# Mutating a helical minibinder against a leucine-rich repeat protein

A binder at this site had to cover a chemically mixed surface, where aromatic and aliphatic side chains lay beside clustered carboxylates and scattered arginines. Burying nonpolar groups is generally favorable, whereas stripping water from a charge is costly unless a partner compensates. The target was a leucine-rich repeat domain-containing protein from Longimicrobium terrae, and the binder was a 63-residue minibinder.

Target sequence: MDPDEFGGTLVRISGLDEAAALSPDTEGVFVSAPSEALFATLAARLPGLRHIITDGNTGGVTDAAVAHLAALGSLETLDLEWSAITDASLAVLAGLPALQWVDLGSVAAVTAEGLNALRAARPNLEIET

Starting binder: MTVDEQIMLYILFKKMFKYIKKLGLYPEKEVDEIYRELMKEIADVKTPEEAIKLFEEYLKKLK

Modelled complex:
């Protein structure tokens, strides 16, 4: 364990006030019950954000929420398991240049055809289902 | 524990819970609930050893 860890801890957030208070150097967040407004705040305040991890209470995450993430050019890790997105959001994900891992498990409105198109567009992207 | 280490453990635990669901030995809602409760605590874990111990504790809740 490196005791000199520098900027290294995921910051837990659960609401807009906490998202608004994040240091601009924040690399990753653990988000309770994410929402469109929360994603909009993260994208506006933290253009360098690398990781968005969730507690699995993602029913409020829609295509409108994911659209805000298009500006996150450094985003590597994104947890959308159990979310309410559709195949429309997969185009946004395909355009995230740094994205390396995404969880799309149990997303009822995402189709096998949409997932196959995403895999073809991003062959190095790990898609957890 | 670094952010990168936390992310690696998060992904590992997520993969393991998905595998547990595929085995079909437990109700899926119970597995999902236990997973979600674990994830609420994982952000506060300071070492890989603590994370593994926490994961083991939550697995024991499956009947």
């Amino acid at each position: 364990m490196d005791p000199d860890e520098f900027g290294g801890t995921l910051v837990r957030i659960s609401g807009l006030d906490e998202a608004a208070a994040l240091s601009p150097d924040t690399e990753g967040v653990f988000v309770s019950a994410p929402s469109e407004a929360l994603f909009a705040t993260l994208a506006a305040r933290l253009p360098g954000l690398r990781h968005i991890i969730t507690d699995g209470n993602t029913g409020g995450v829609t295509d409108a929420a994911v659209a805000h993430l298009a500006a996150l050019g450094s985003l590597e890790t994104l947890d959308l398991e159990w979310s309410a997105i559709t195949d429309a959001s997969l185009a946004v994900l395909a355009g995230l240049p740094a994205l390396q891992w995404v969880d799309l498990g149990s997303v009822a409105a995402v189709t096998a055809e949409g997932l196959n198109a995403l895999r073809a567009a991003r062959p190095n992207l790990e898609i957890e289902t | 524990m670094t952010v990168d280490e936390q992310i690696m453990l998060y992904i590992l635990f997520k993969k393991m819970f998905k595998y547990i669901k595929k085995l079909g030995l437990y109700p899926e809602k119970e597995v999902d609930e236990i997973y979600r409760e674990l994830m609420k605590e994982i952000a506060d874990v300071k070492t890989p050893e603590e994370a593994i111990k926490l994961f083991e504790e939550y697995l024991k809740k499956l009947k």

All structures and binding outcomes described here were computed, and none came from an assay. Each variant was built on the running best, initially the starting binder, and its mutations were carried forward only if it improved on that design. Mutations always refer to the binder.

## A43->I

Binder A43, in helix 2, only grazed target R12 and F30. Introduced into the running best, A43->I produced a predicted gain in binding and was kept. Isoleucine rested against target L10, R12 and F30, probably filling nonpolar space that a methyl group could not reach.

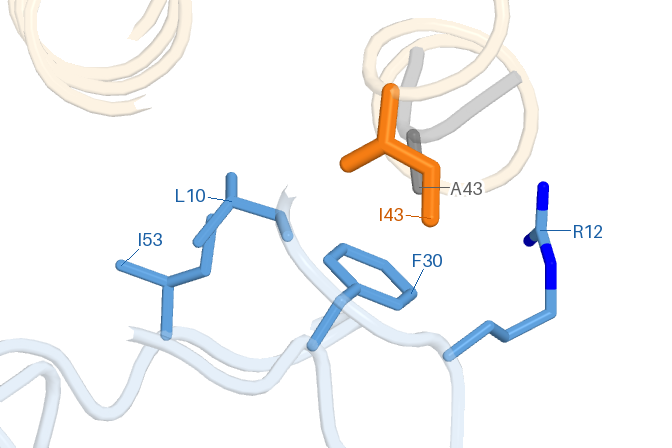
A43->I beside target L10, R12, F30 and I53, with the old side chain gray, the new one orange and target residues blue. The close-ups each come from a single predicted structure, whose polar contacts are dashed; the text counts only contacts that most of the models share.

## K21->Y/I43->W

Binder K21, in helix 1, brushed target S106, while I43 lay against target L10, R12 and F30. The pair was likely a large setback. Tryptophan additionally reached target I53, but tyrosine found no lasting partner, and binder D32, Y35 and R36 lost contacts around target W82 and G56. The bulky indole may have displaced helix 2, although its effect was not isolated.

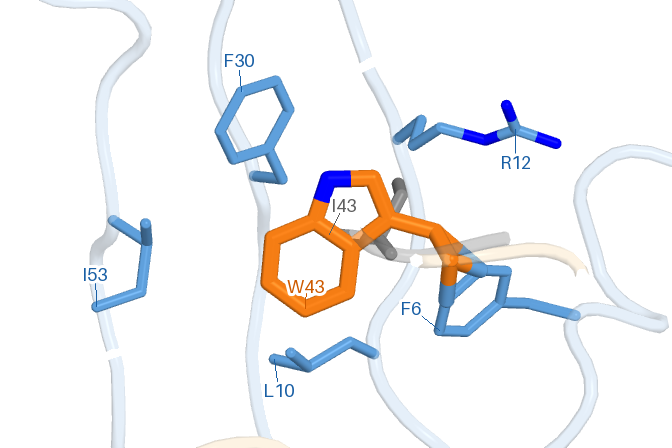
I43->W beside target F6, L10, R12, F30 and I53.

## K14->R/K18->M

These helix 1 lysines both formed salt bridges with target E81 and D103, and K14 also paired with target D79 and leaned on W101. The predicted effect on binding was a probable impairment. Arginine retained target E81 and D103 but lost D79 and W101, and methionine merely skimmed target T129. Poorer compensation of the acidic cluster was a plausible cause.

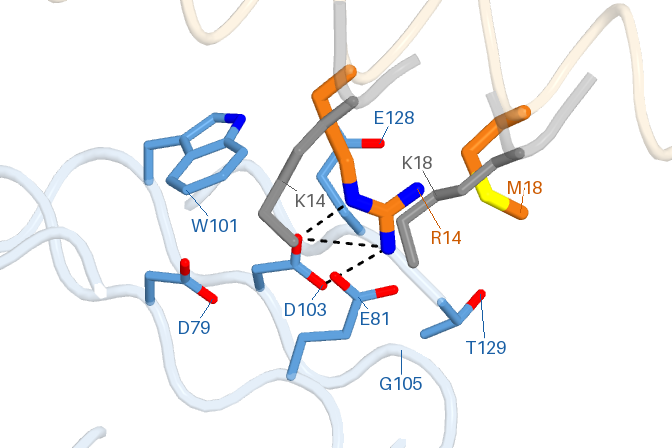
K14->R/K18->M near target D79, E81, W101, D103 and E128.

## K14->R/K21->R

Binder K14 sat among target D79, E81 and D103, with K21 at the fringe near target S106. Once both arginines were introduced, the modelled interaction weakened sharply. Yet R14 preserved the salt bridges and R21 still brushed target S106. Binder Y10, K18 and R36 lost some packing, but the contacts did not readily explain so large a decline.

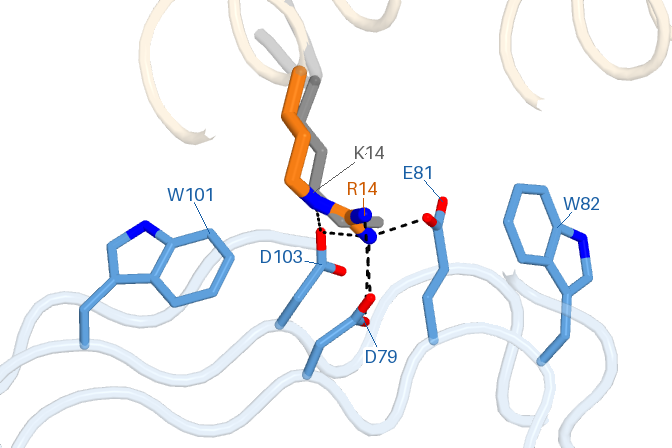
K14->R among target D79, E81, W82, W101 and D103.

## K18->N/K40->S

Binder K18 bridged target E81 and D103, while K40, in helix 2, made a backbone hydrogen bond with target R12. This variant was predicted to associate less readily than the running best. Serine preserved the backbone bond, whereas asparagine traded the salt bridges for a hydrogen bond to target E128. The short, neutral side chain at position 18 was therefore the likelier cause.

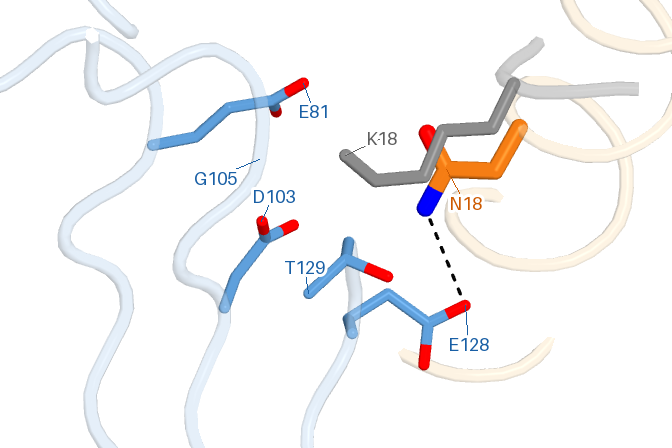
K18->N near target E81, D103, E128 and T129.

## Q6->R

Binder Q6, in helix 1, lay against target L10 and hydrogen-bonded to its backbone. In the running best, Q6->R produced essentially no net change in predicted binding and was not kept. Arginine maintained the packing without the hydrogen bond, and binder I7 lost contact with target L10. The glutamine's bond thus appeared dispensable.

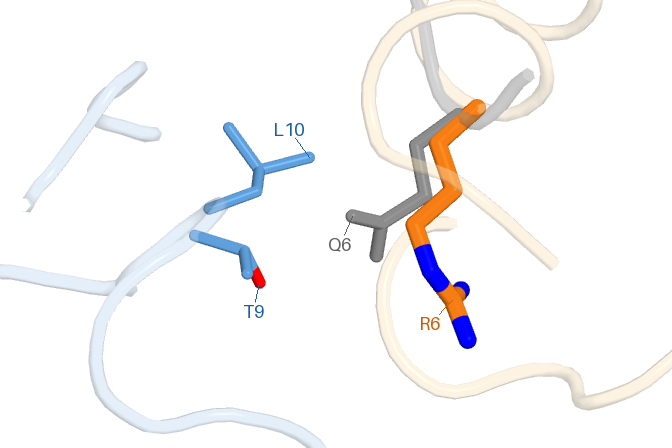
Q6->R beside target T9 and L10.

## Y10->R

Binder Y10, in helix 1, touched target I53 and D79 and hydrogen-bonded to D79 and the T54 backbone. By the prediction, Y10->R was a setback. Arginine lay across target L10, F30 and I53 and made neither hydrogen bond, while binder Q6 and R36 also lost contacts. Placing a charge on this nonpolar patch probably carried an uncompensated desolvation cost.

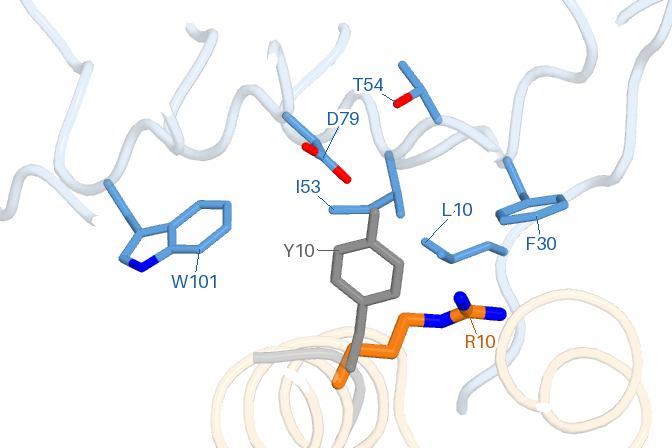
Y10->R near target L10, F30, I53, T54, D79 and W101.

## D4->Q/K15->H

In helix 1, binder D4 formed a salt bridge with target R50, and K15 paired with target E126 and E128. The computed outcome was a probable impairment. Glutamine only grazed target R50 and H51, and histidine offered just a hydrogen bond to target E128. Both positions had given up ion pairs, so this variant alone could not show which mattered.

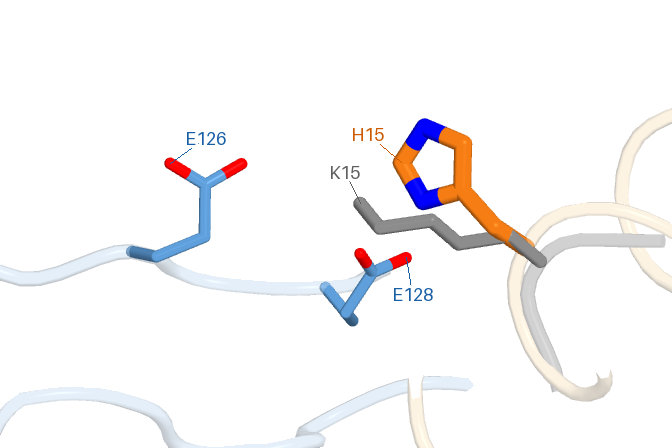
K15->H beside target E126 and E128.

## D4->T/K14->E

Binder D4 was paired with target R50, and K14 with target D79, E81 and D103. With both mutations in place, the predicted interaction weakened greatly. Threonine made no persistent contact, while glutamate still touched target W101 but brought negative charge close to E81 and D103. Replacing attraction with repulsion there was the most plausible explanation.

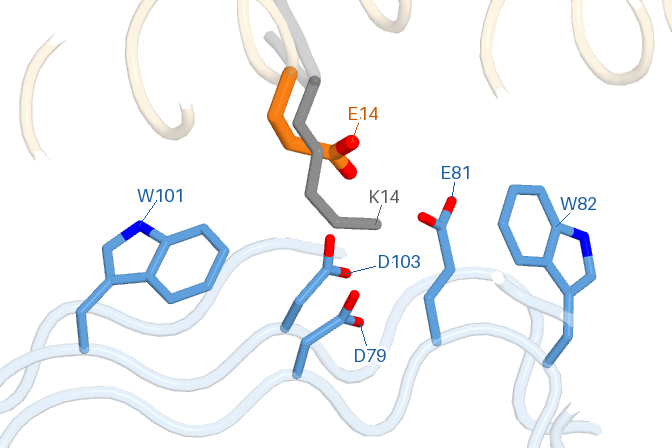
K14->E among target D79, E81, W82, W101 and D103.

## T2->L

Binder T2, in the loop preceding helix 1, made slight contact with target G8. The leucine variant was expected to associate less readily than the running best. Leucine only brushed target E5, and binder Y10 and R36 lost packing against target D79 and G56. Threonine often caps the start of a helix, so its removal may have unsettled helix 1.

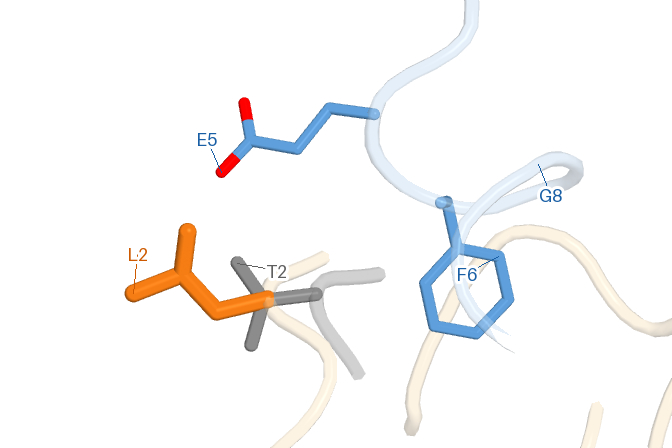
T2->L near target E5, F6 and G8.

## K18->Y/R36->I

Binder K18 bridged target E81 and D103, while R36, in helix 2, lay against target G56 and W82 and hydrogen-bonded to the G56 backbone. Together these mutations produced a large loss in predicted binding. Tyrosine managed only a hydrogen bond to target D103, and isoleucine scarcely reached target D55. Each helix had lost a long, charged side chain, and either loss could have contributed.

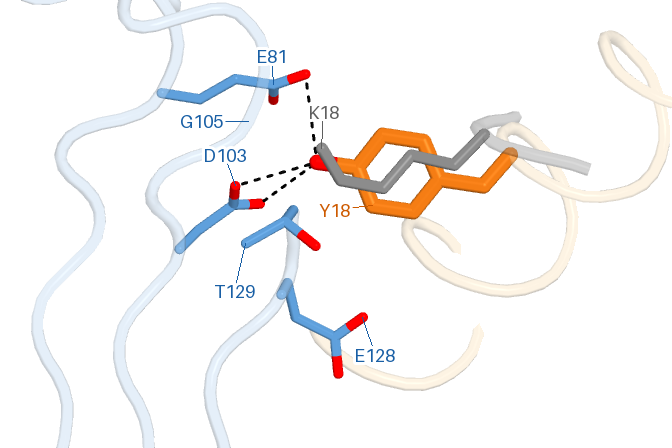
K18->Y near target E81, D103, E128 and T129.

## V3->L/Y10->I

Binder V3, early in helix 1, shared a backbone hydrogen bond with target G8 and touched G8, T9, L10 and H51. Binder Y10 lay on target I53 and hydrogen-bonded to T54 and D79. The pair was likely an improvement in binding, and both mutations were carried forward. Leucine retained valine's contacts and extended to target E27, while isoleucine kept only the contact with target I53. The tyrosine's hydrogen bonds were evidently not essential, and a better nonpolar fit at either position could have accounted for the gain.

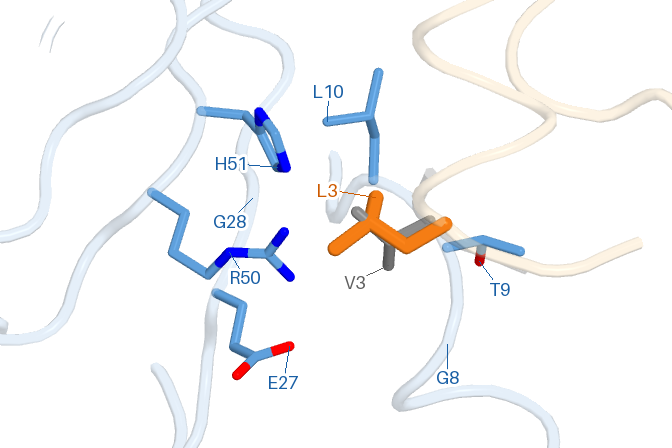
V3->L near target G8, T9, L10, E27 and H51.

## Y35->E/K63->N

Binder Y35, in helix 2, rested on target W82, whereas the terminal K63 had no lasting target contact. The calculation indicated a probable improvement, and this variant became the running best. Glutamate still touched target W82 but lay near the like charges of E81 and D103, and asparagine stayed off the interface. Binder K21 gained a hydrogen bond to target S106, and K18 regained contact with target T129. A small repositioning may have outweighed the repulsion, but the contacts gave no clear explanation.

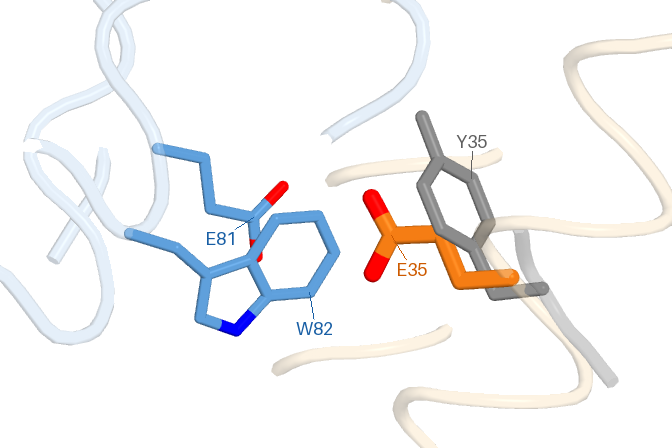
Y35->E beside target E81 and W82.

## D4->T

Binder D4 still formed its salt bridge with target R50. Once D4->T was introduced alone, the modelled interaction persisted about unaltered, and aspartate was retained. Threonine found no stable partner, so the bridge apparently contributed little. Although the background had changed, this pointed to K14->E as the main liability in D4->T/K14->E, and more tentatively to K15->H in D4->Q/K15->H.

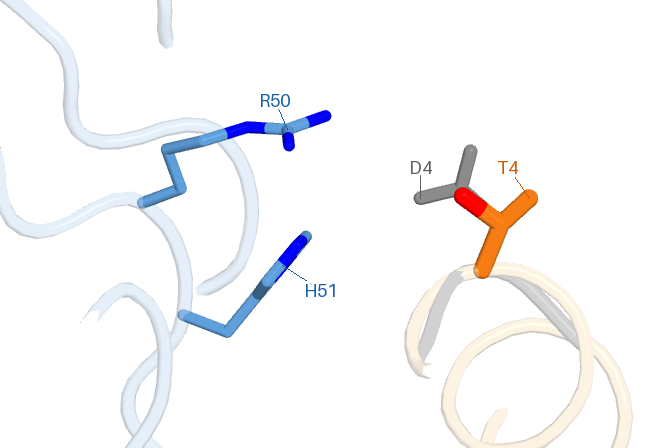
D4->T near target R50 and H51.

## I34->V/M39->I

In helix 2, binder I34 lay off the interface and M39 rested against target F30. This variant was predicted to associate about as readily as the running best and was set aside. Valine also made no contact, and I39 lightly touched target F30, I53 and T54. New packing by binder K40 on target F30, and by I43 on target L10, may have offset the looser fit.

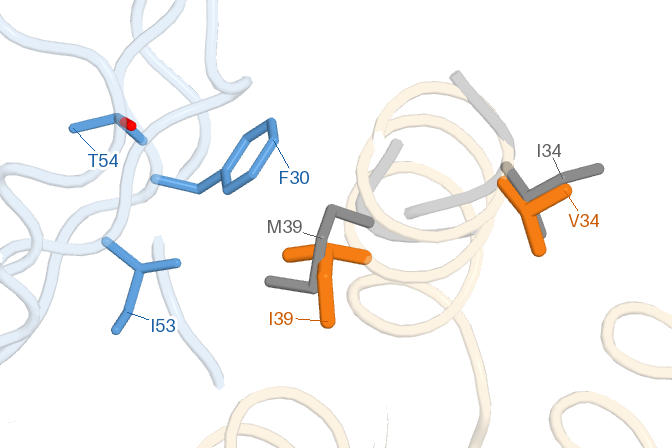
I34->V/M39->I with target F30, I53 and T54.

## K14->A/K21->I

Binder K14 bridged target D79, E81 and D103, and K21 now hydrogen-bonded to target S106. The double mutation produced a loss in computed binding. Alanine kept only the contact with target W101, and isoleucine had no partner, though binder E28 took over bonding to target S106. Removing the positive charge from the acidic cluster was probably the greater cost.

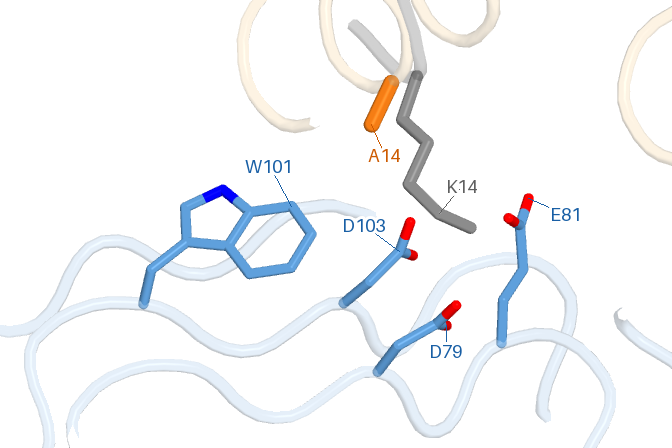
K14->A among target D79, E81, W101 and D103.

## L3->F/E35->K

Binder L3 held the backbone bond to target G8 and packed against G8, T9, L10, E27 and H51. Binder E35 touched target W82, close to E81 and D103. In the model, the pair was a severe setback. Lysine gained a salt bridge with target E81, but binder K18 lost its own. Phenylalanine touched only target H51, and binder I7 and I10 left target I53. The ring may have forced helix 1 out of place, although the lysine could also have contributed.

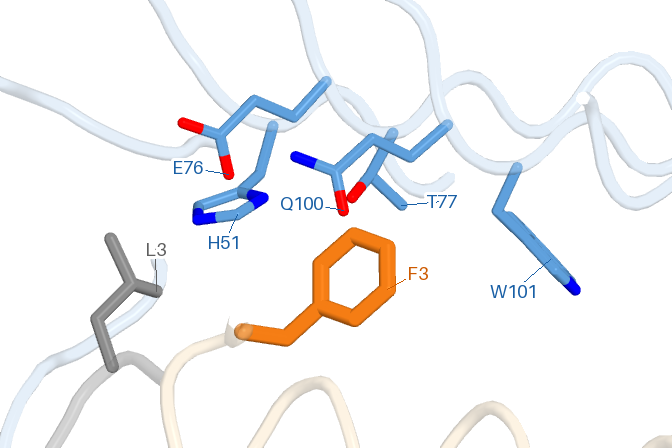
L3->F with target H51, E76, T77, Q100 and W101, the old binder superimposed on the new pose.

## E41->D

Binder E41, in helix 2, made only glancing contact with target R12. For predicted binding, E41->D was a probable wash, and it was not adopted. The shorter aspartate no longer reached the target, suggesting that the original contact had been worth little.

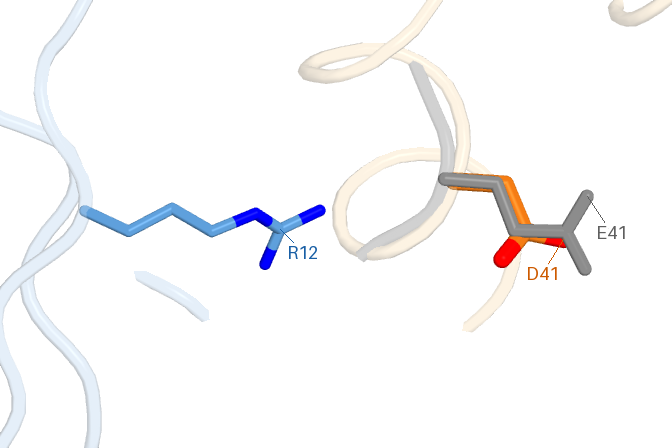
E41->D near target R12.

## The resulting design

The best design overall combined A43->I, V3->L/Y10->I and Y35->E/K63->N. It was predicted to bind far better than the starting binder, with a confidently modelled interface.

Final binder: MTLDEQIMLIILFKKMFKYIKKLGLYPEKEVDEIERELMKEIIDVKTPEEAIKLFEEYLKKLN

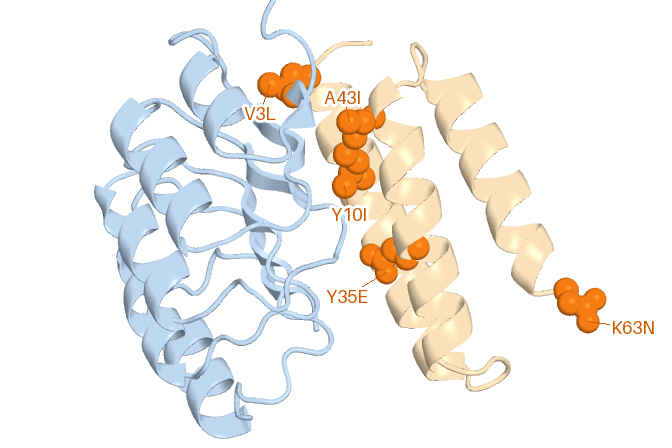
The whole final complex, with the target pale blue, the binder pale orange and side chains that differ from the start as orange spheres.

## What the target wants from a binder

The predictions favored medium-sized aliphatic side chains over the target's nonpolar surface. Binder L3 lay along target G8 to L10, I7 and I10 covered target I53, I11 met target W101, and M39 and I43 met target F30. Only isoleucine at position 43 was shown to help on its own. Variants with larger aromatics at positions 3 or 43 fared much worse, though each carried a second mutation, and arginine at position 10 was disfavored by itself.

Against the target's acidic patch of D79, E81, D103, E126 and E128, the predictions favored lysines at binder positions 14, 15 and 18. Every variant that replaced one declined, always alongside another mutation. Arginine did not appear to substitute at position 14, and an acid there seemed especially worth avoiding. Binder T2 was also worth preserving, as was, less certainly, R36 against target G56 and W82.

Binder positions 4, 6, 34, 39 and 41 tolerated some change, and the best design carried glutamate at position 35 despite nearby target acids. Overall, the predictions favored snug aliphatic packing and well-placed lysines over added bulk or the pursuit of every possible salt bridge.